Swapping residues in a minibinder against a Patulibacter SCP2 domain

Target, an SCP2 domain-containing protein from Patulibacter (possibly a single domain of it): MPEPFRSPEELREVIDRLLAAMLRDELLIPRFAHYRVSHELRVTDTDQVLQARSLPPGSAVSGEWHWPETREQRWPVAVRFAMSADVMNRYLHGREPLVLAVARRRIRVSGDVKAALGIIPLRERTTELYEQLVATDYPHLAL

Starting binder, 84 residues: SSSSSEERERAEDLEEELNTQALYFIREDDGDGGSGLSDFIADSIVSLLEEVEEAEDESEEEIDEAIFRTVSRISRHVREVASQ

Folding the sequences together gives this model.
């Protein structure tokens, strides 16, 4: 049970909706192009794996994501993160600063650590979108 | 006790300062960074994370000290650049 999410399916649904909103957001679109996102996130409670990456400049959409179920489905990524569902929820609310969470071992990072810092510019707007989504449709995820 | 409460408050202050310095990383990155400030901040953060990763048995106090050293290094650099 990936608390505070009610199920692995809800976790995926929430993240899918968040990512869709981020990819349409006029503040985040140029940041995807600039920071060249290429990362993987494993939810340690459920072993769900999310992979997200920026698409080349001039693409119809700025990025894409998927939930591979096998290693053969996985893309190459620059950076891998691992965290619990609870830590993920706190991170999305802006209550787990990335650098401090990694230093205190609540988020594990591997691969190109310097590239991992590239998600920091995305955080403020991502949190705004997440909190709007949660307040509207998932009040049990609020902090 | 009050001594323990003061140490916790100091640790929270250091965490907030490190988060603030990480935010300066994104605000000072105007491409190739003419001053080199964002590269210095990024490299300092990477060094901290590598230090913590290599130390399997570090206590919370040892981690707090590493954060403090990193924050102090970044803050000193920012002040030096700002005074030029």
């Amino acid at each position: 049970m990936p608390e505070p999410f009610r199920s692995p399916e809800e976790l995926r649904e929430v993240i899918d909706r968040l990512l869709a909103a981020m990819l349409r957001d006029e503040l985040l679109i140029p940041r995807f192009a600039h920071y060249r996102v290429s990362h993987e996130l494993r939810v340690t409670d459920t072993d769900q794996v999310l992979q997200a990456r920026s698409l080349p400049p001039g693409s119809a959409v700025s990025g894409e994501w998927h939930w591979p179920e096998t290693r053969e489905q996985r893309w190459p990524v620059a950076v891998r993160f691992a965290m619990s569902a609870d830590v993920m929820n706190r991170y999305l609310h802006g209550r787990e600063p990335l650098v401090l969470a990694v230093a205190r071992r609540r988020i594990r990072v591997s691969g190109d650590v310097k590239a991992a810092l590239g998600i920091i510019p995305l955080r403020e707007r991502t949190t705004e979108l997440y909190e709007q989504l949660v307040a509207t449709d998932y009040p049990h995820l609020a902090l | 006790s009050s001594s323990s409460s003061e140490e916790r408050e100091r640790a929270e202050d250091l965490e907030e300062e490190l988060n603030t310095q990480a935010l300066y990383f994104i605000r000072e990155d105007d491409g190739d960074g003419g001053s080199g400030l964002s590269d210095f901040i990024a490299d300092s953060i990477v060094s901290l994370l590598e230090e913590v990763e290599e130390a399997e048995d570090e206590s919370e106090e040892e981690i707090d000290e590493a954060i403090f050293r990193t924050v102090s290094r970044i803050s000193r650099h920012v002040r030096e650049v700002a005074s030029q």

The site was mostly helical. The target offered a hydrophobic patch of Pro97, Val99, Leu100, Val102, Ala103, Val113, Leu117, Ile120, Pro121 and Leu122, accompanied by basic residues including Arg31, Arg104, Arg105, Lys114 and Arg123, and by His34 and Tyr35. All structures here were computed, so every effect on binding is a prediction rather than a measurement.

Each variant was made from the baseline, the best binder up to that point, and compared with it. Swaps are always in the binder.

The first variant was I26T/E56R, both in loops. Ile26 had rested on target Pro121, and Glu56 had grazed target Arg105. The pair was predicted to be harmless, and the baseline stayed. Thr26 kept the Pro121 contact and its backbone hydrogen-bonded to target Tyr35, while Arg56 remained peripheral, probably leaving little net change.

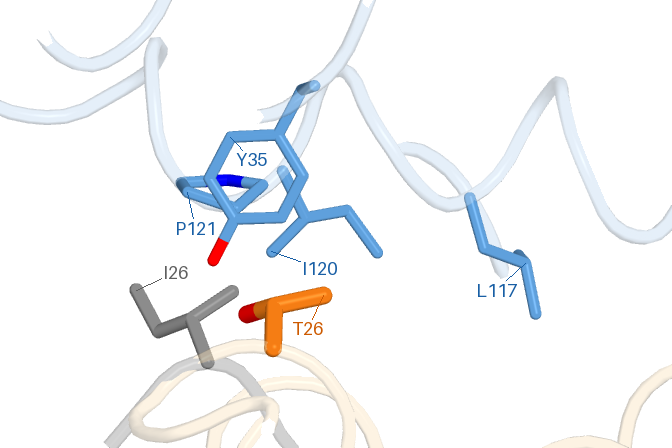
I26T near target Tyr35, Leu117, Ile120 and Pro121, with the old side chain gray, the new one orange and the target blue. These views use one predicted model apiece and draw its polar contacts as dashes; the discussion ignores those that don't recur across predictions.

Next came N19E/D30Q. Asn19, in helix 1, had lain against target Pro97, while loop residue Asp30 had no stable contact. This variant was predicted to bind more tightly and became the baseline. Glu19 now met target Pro121, close to the like charge of target Glu124, and Gln30 stayed free. Those contacts do not explain the gain.

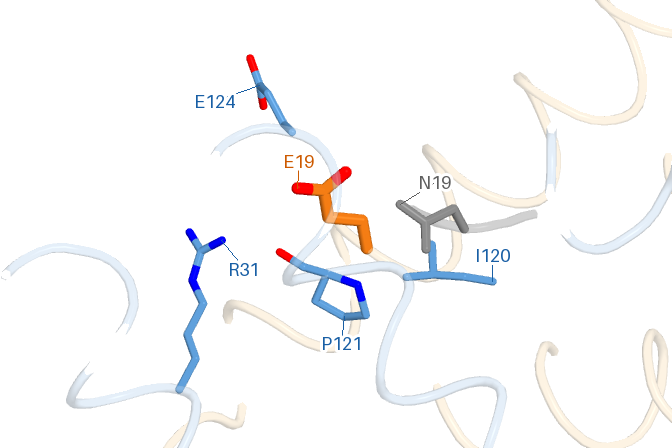
N19E with target Arg31, Ile120, Pro121 and Glu124, the old binder overlaid on the new pose.

E15I replaced a helix 1 glutamate that had touched target Pro97, Leu98, Val99 and Ile120, hydrogen-bonded to the backbone of Leu98 and Val99, and paired with Arg123. Predicted binding was about unchanged, so the swap was dropped. The binder shifted, putting Ile15 on target Val99 and Leu100 and its own Glu12 in a salt bridge with target Arg104, which may have offset the lost polar bonds.

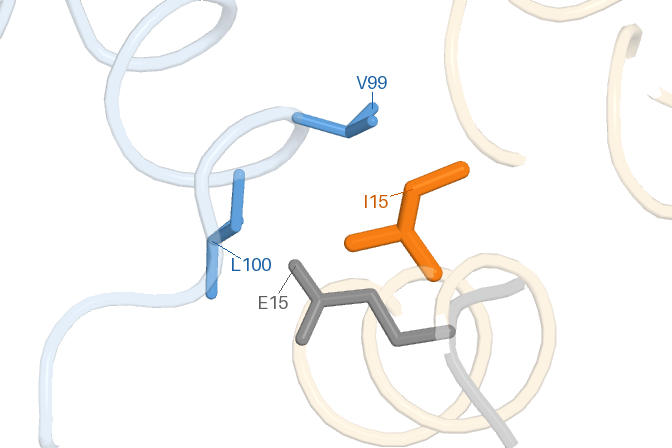
E15I with target Val99 and Leu100, the old binder overlaid on the new pose.

In A11V/E56P/E58L, helix 1 residue Ala11 had brushed target Pro97 and Leu100, and neither loop glutamate had a lasting contact. The modelled interface improved, and all three swaps were kept. Val11 skimmed target Arg104, Pro56 and Leu58 skimmed target Arg105, and binder Glu19 paired with target Arg123. Proline may have stiffened the loop, but no swap was tested separately.

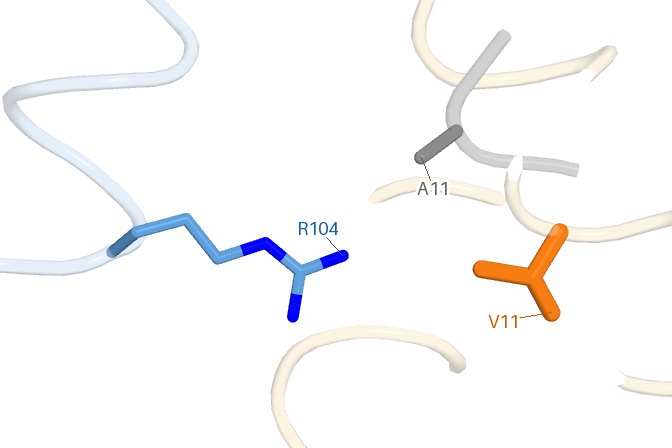
A11V beside target Arg104, the old binder overlaid on the new pose.

Q21Y changed a helix 1 residue with no steady hold on the target. It was predicted to be helpful and joined the baseline. Tyr21 made no stable contact either. The backbone of binder Pro56 gained a hydrogen bond to target Arg105, while the binder's Glu19 and Asp39 lost salt bridges to target Arg123 and Lys114. Any benefit was presumably indirect.

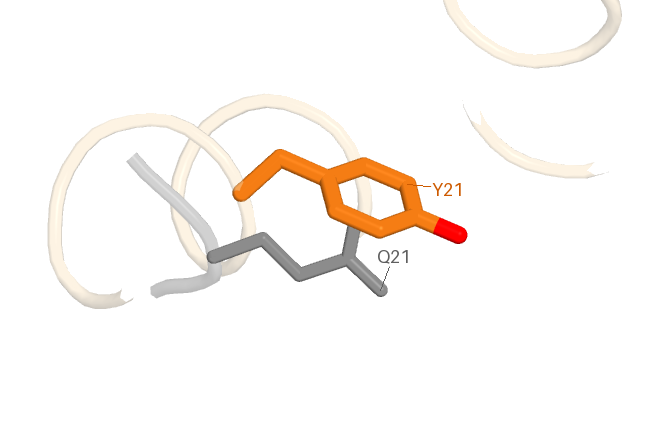
Q21Y, with no target residue near enough to draw.

V11Y/E50R altered two fringe positions: Val11 had grazed target Arg104, and Glu50, in helix 2, target Val113. The result was expected to be a weaker binder and was set aside. Neither new side chain settled on the target. Turning an acid into a base near such a positive surface may have contributed.

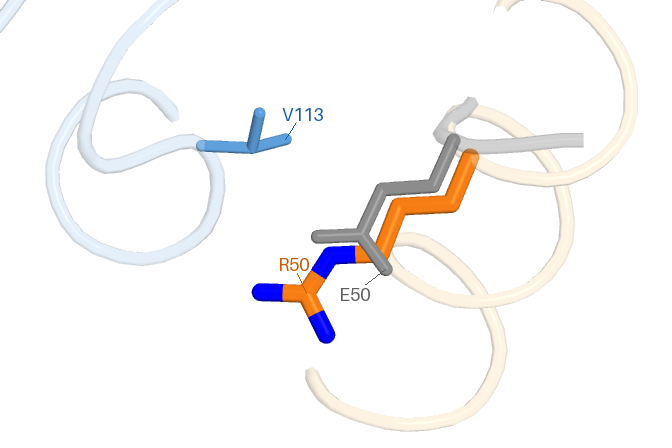
E50R beside target Val113.

L48V shortened a helix 2 residue that had only just reached target Ala103. It was predicted to bind far worse and was discarded. Val48 lost touch, and binder Leu49 and Val52 lost their packing on target Val113 and Arg105. Valine suits helices less well than leucine and may have disturbed this stretch.

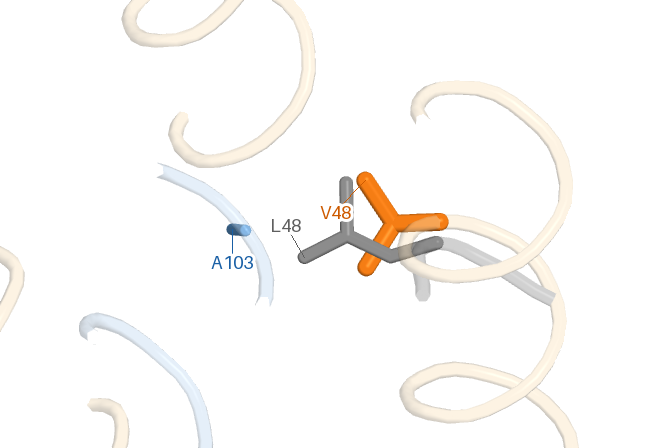
L48V beside target Ala103.

D43P/V46P also fell in helix 2. Asp43 had formed a salt bridge with target Lys114, and Val46 had sat on target Val113 and Lys114. The modelled interface deteriorated sharply, leaving the baseline in place. Pro43 made no stable contact, while Pro46 met target Lys114 and Leu117. Besides removing the charge pair, the prolines probably strained the helix, since proline cannot donate a backbone hydrogen bond.

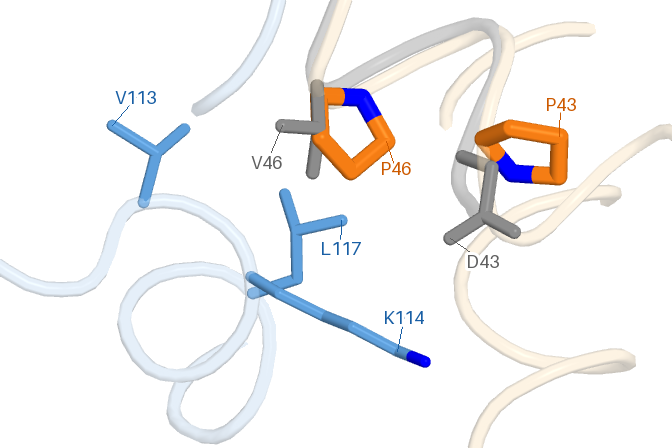
V46P and D43P with target Val113, Lys114 and Leu117.

L49K replaced the helix 2 leucine that had covered target Val102, Ala103 and Val113. This swap was predicted to be very harmful and was not kept. Lys49 still touched Val102 and Val113 and hydrogen-bonded to the backbone of target Val109, but that likely could not repay placing a charge in a hydrophobic patch.

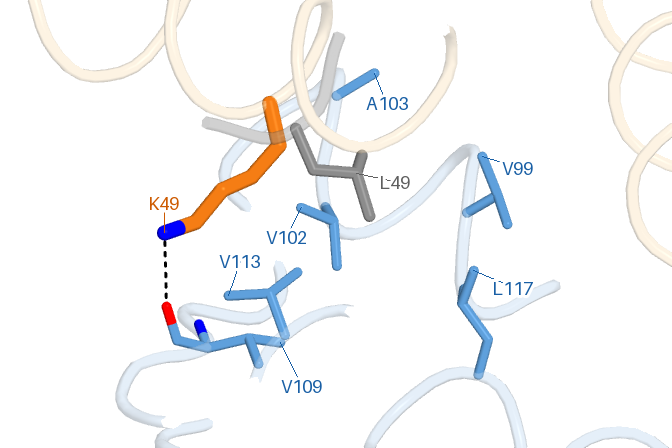
L49K among target Val99, Val102, Ala103, Val109, Val113 and Leu117.

Then came D39N/E80R. Asp39, in helix 2, had lightly touched target Lys114, and Glu80, in helix 3, had no regular partner. The variant was expected to be a stronger binder and became the baseline. Asn39 and Arg80 made no new contacts, but binder loop residue Glu28 gained a salt bridge with target Arg31 and packed against target Pro121 and Leu122. That grip may explain the gain, though which swap encouraged it is unclear.

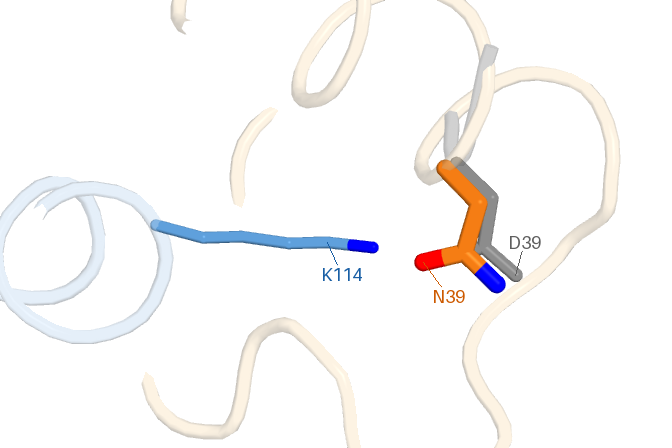
D39N beside target Lys114.

In L58Y/I67M, Leu58 had skimmed target Arg105, and helix 3 residue Ile67 had skimmed target Leu100 and Arg104. The pair was predicted to be harmless and was not adopted. Both replacements stayed just as marginal, suggesting some tolerance at this edge, and binder Glu28 slipped off target Leu122.

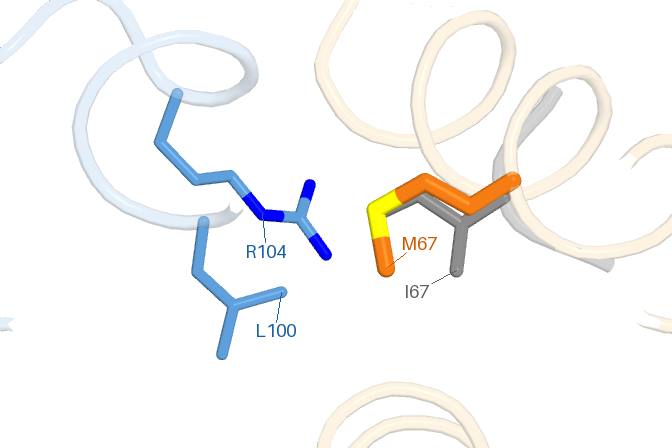
I67M with target Leu100 and Arg104.

E7F changed a helix 1 glutamate with no steady target contact. It was predicted to bind much more weakly and was dropped. Phe7 found no partner, and binder Glu28 lost target Arg31, His34 and Tyr35. The contacts do not show how the effect travelled that far.

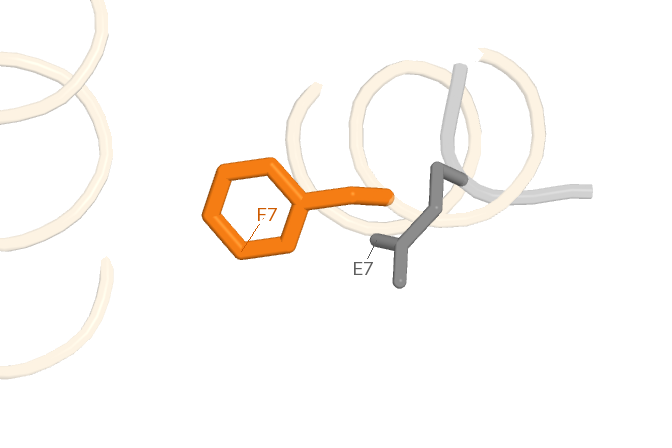
E7F, with no target residue near enough to draw.

V52T altered a helix 2 residue that had packed against target Arg105 and hydrogen-bonded to it through its backbone. The modelled interface deteriorated, so valine stayed. Thr52 lay on target Ala103 instead, and binder Glu28 again lost the same partners. Threonine has valine's shape, but its hydroxyl probably suited the nonpolar stem of Arg105 less well.

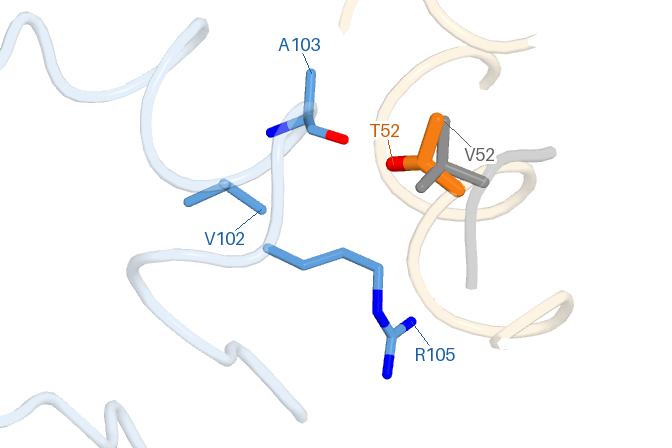
V52T with target Val102, Ala103 and Arg105.

I26W/R27H/D29N reworked the loop after helix 1. Ile26 had by now settled on target Leu117, Arg27 had brushed target Gly118 and Pro121, and Asp29 had rested on target His34. The variant was predicted to bind far worse and was discarded. Trp26 moved to Pro121, His27 lost contact and Asn29 only grazed His34. Binder Glu28 also lost its hold, suggesting a displaced loop.

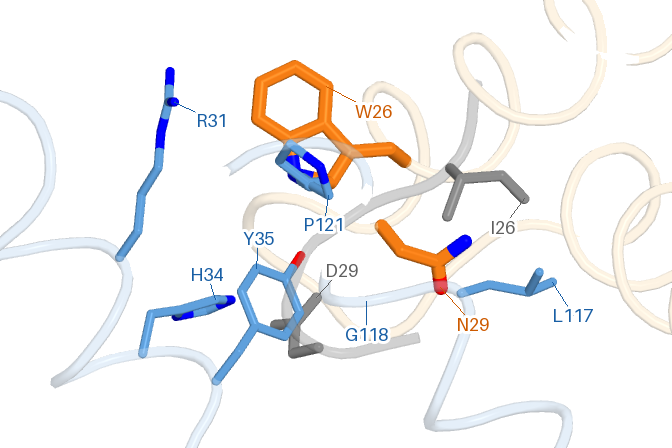
I26W and D29N with target Arg31, His34, Tyr35, Leu117, Gly118 and Pro121.

For L23A/F68I, helix 1 residue Leu23 had faintly touched target Ile120 and Arg123, while Phe68, in helix 3, had no lasting contact. Predicted binding stayed about level, and the baseline stood. Ala23 still brushed Ile120 and Ile68 stayed clear, so neither large side chain seemed essential.

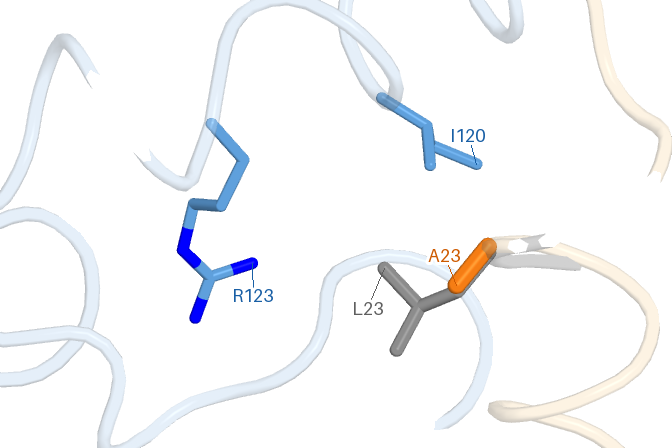
L23A with target Ile120 and Arg123.

F25A/S44N changed residues in helices 1 and 2, neither in steady contact with the target in this baseline. The pair was predicted to be harmful and was left out. The replacements made no stable contacts, and binder Glu28 lost its grip around target Arg31. Phe25 may have supported the adjoining loop, although it was not tested alone.

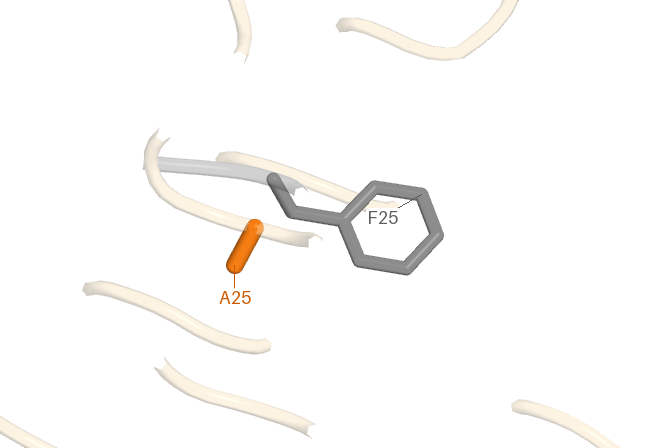
F25A, with no target residue near enough to draw.

E19Q/E60R followed. Glu19 had lain on target Pro97, and Glu60, in helix 3, had formed a salt bridge with target Arg104. This was expected to be a much weaker binder and was not kept. Gln19 still met Pro97, but Arg60 put a positive charge beside Arg104, making repulsion a plausible cause. The binder's Ile26 and Glu28 also left target Leu117 and Arg31.

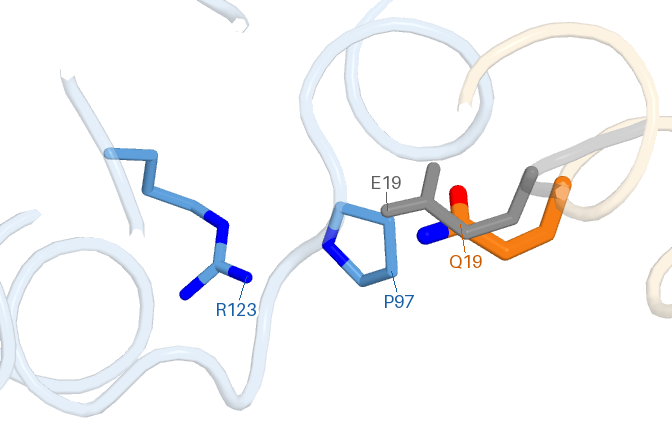
E19Q with target Pro97 and Arg123.

In I26V/S83G, Ile26 had packed on target Leu117, while Ser83, at the end of helix 3, had no stable contact. The modelled interface deteriorated badly, and the baseline remained. Val26 sat on target Ile120 and Pro121, Gly83 stayed free, and binder Glu28 lost its hold. The shorter side chain may have let the loop slide.

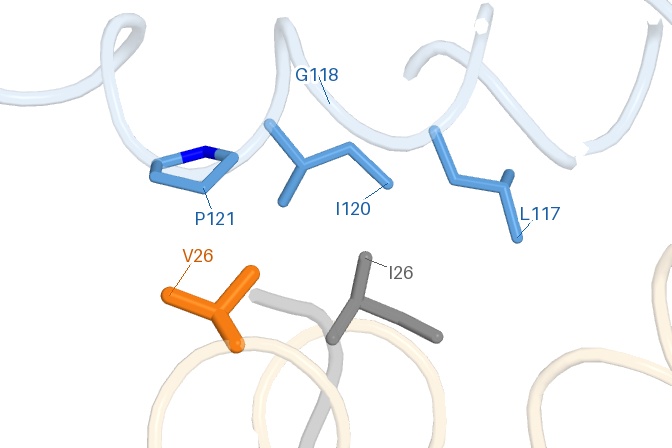
I26V with target Leu117, Gly118, Ile120 and Pro121.

I26V/V52T combined swaps at the residues that had touched target Leu117 and Arg105. It was predicted to bind far worse and was dropped. Val26 again moved to target Ile120 and Pro121, Thr52 moved to target Ala103, and binder Glu28 let go. The loss exceeded that of V52T alone, implicating Val26. Threonine had been tolerated there earlier, but before the loop settled on Leu117.

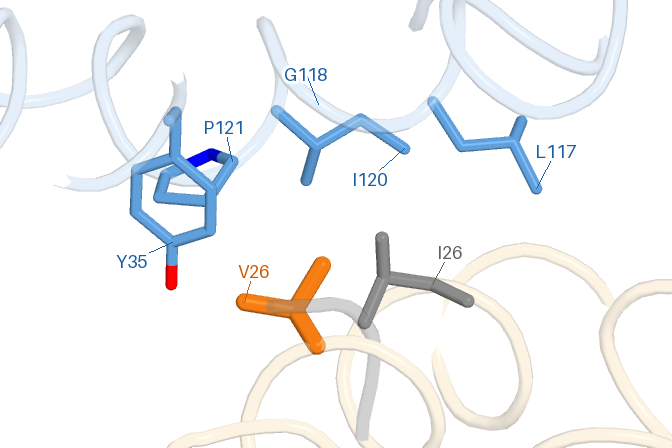
I26V with target Tyr35, Leu117, Gly118, Ile120 and Pro121.

The best design was therefore the D39N/E80R variant, carrying A11V/N19E/Q21Y/D30Q/D39N/E56P/E58L/E80R in all. It was predicted to bind far more tightly than the start, with a confidently modelled interface.

Final binder: SSSSSEERERVEDLEEELETYALYFIREDQGDGGSGLSNFIADSIVSLLEEVEEAPDLSEEEIDEAIFRTVSRISRHVRRVASQ

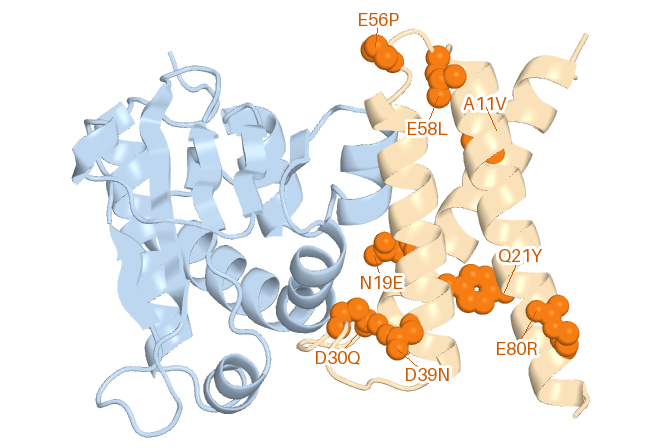
The final complex, with the target pale blue, the binder pale orange and the side chains that differ from the start as orange spheres.

For this target, the predictions favored a nonpolar centre with acidic partners around it. Binder Leu18, Ile45, Val46 and Leu49 covered the patch running from target Val99 to Leu117, with leucine preferred at the neighbouring position 48. The binder's Glu15, Glu60 and Asp64 paired with target Arg104, and its Asp43 with target Lys114. Target Arg105 was held by the backbones of binder Val52, Ala55 and Pro56. At the other edge, the models favored binder Ile26 on target Leu117 and binder Glu28 on target Arg31, a salt bridge whose loss repeatedly accompanied weaker predicted binding.

The predictions argued against prolines within helix 2, a charge at binder position 49, threonine at 52, a base facing target Arg104, and swaps that unseated the Glu28 loop. They also favored checking the whole interface after every swap, since residues that hardly touched the target could shift predicted binding either way.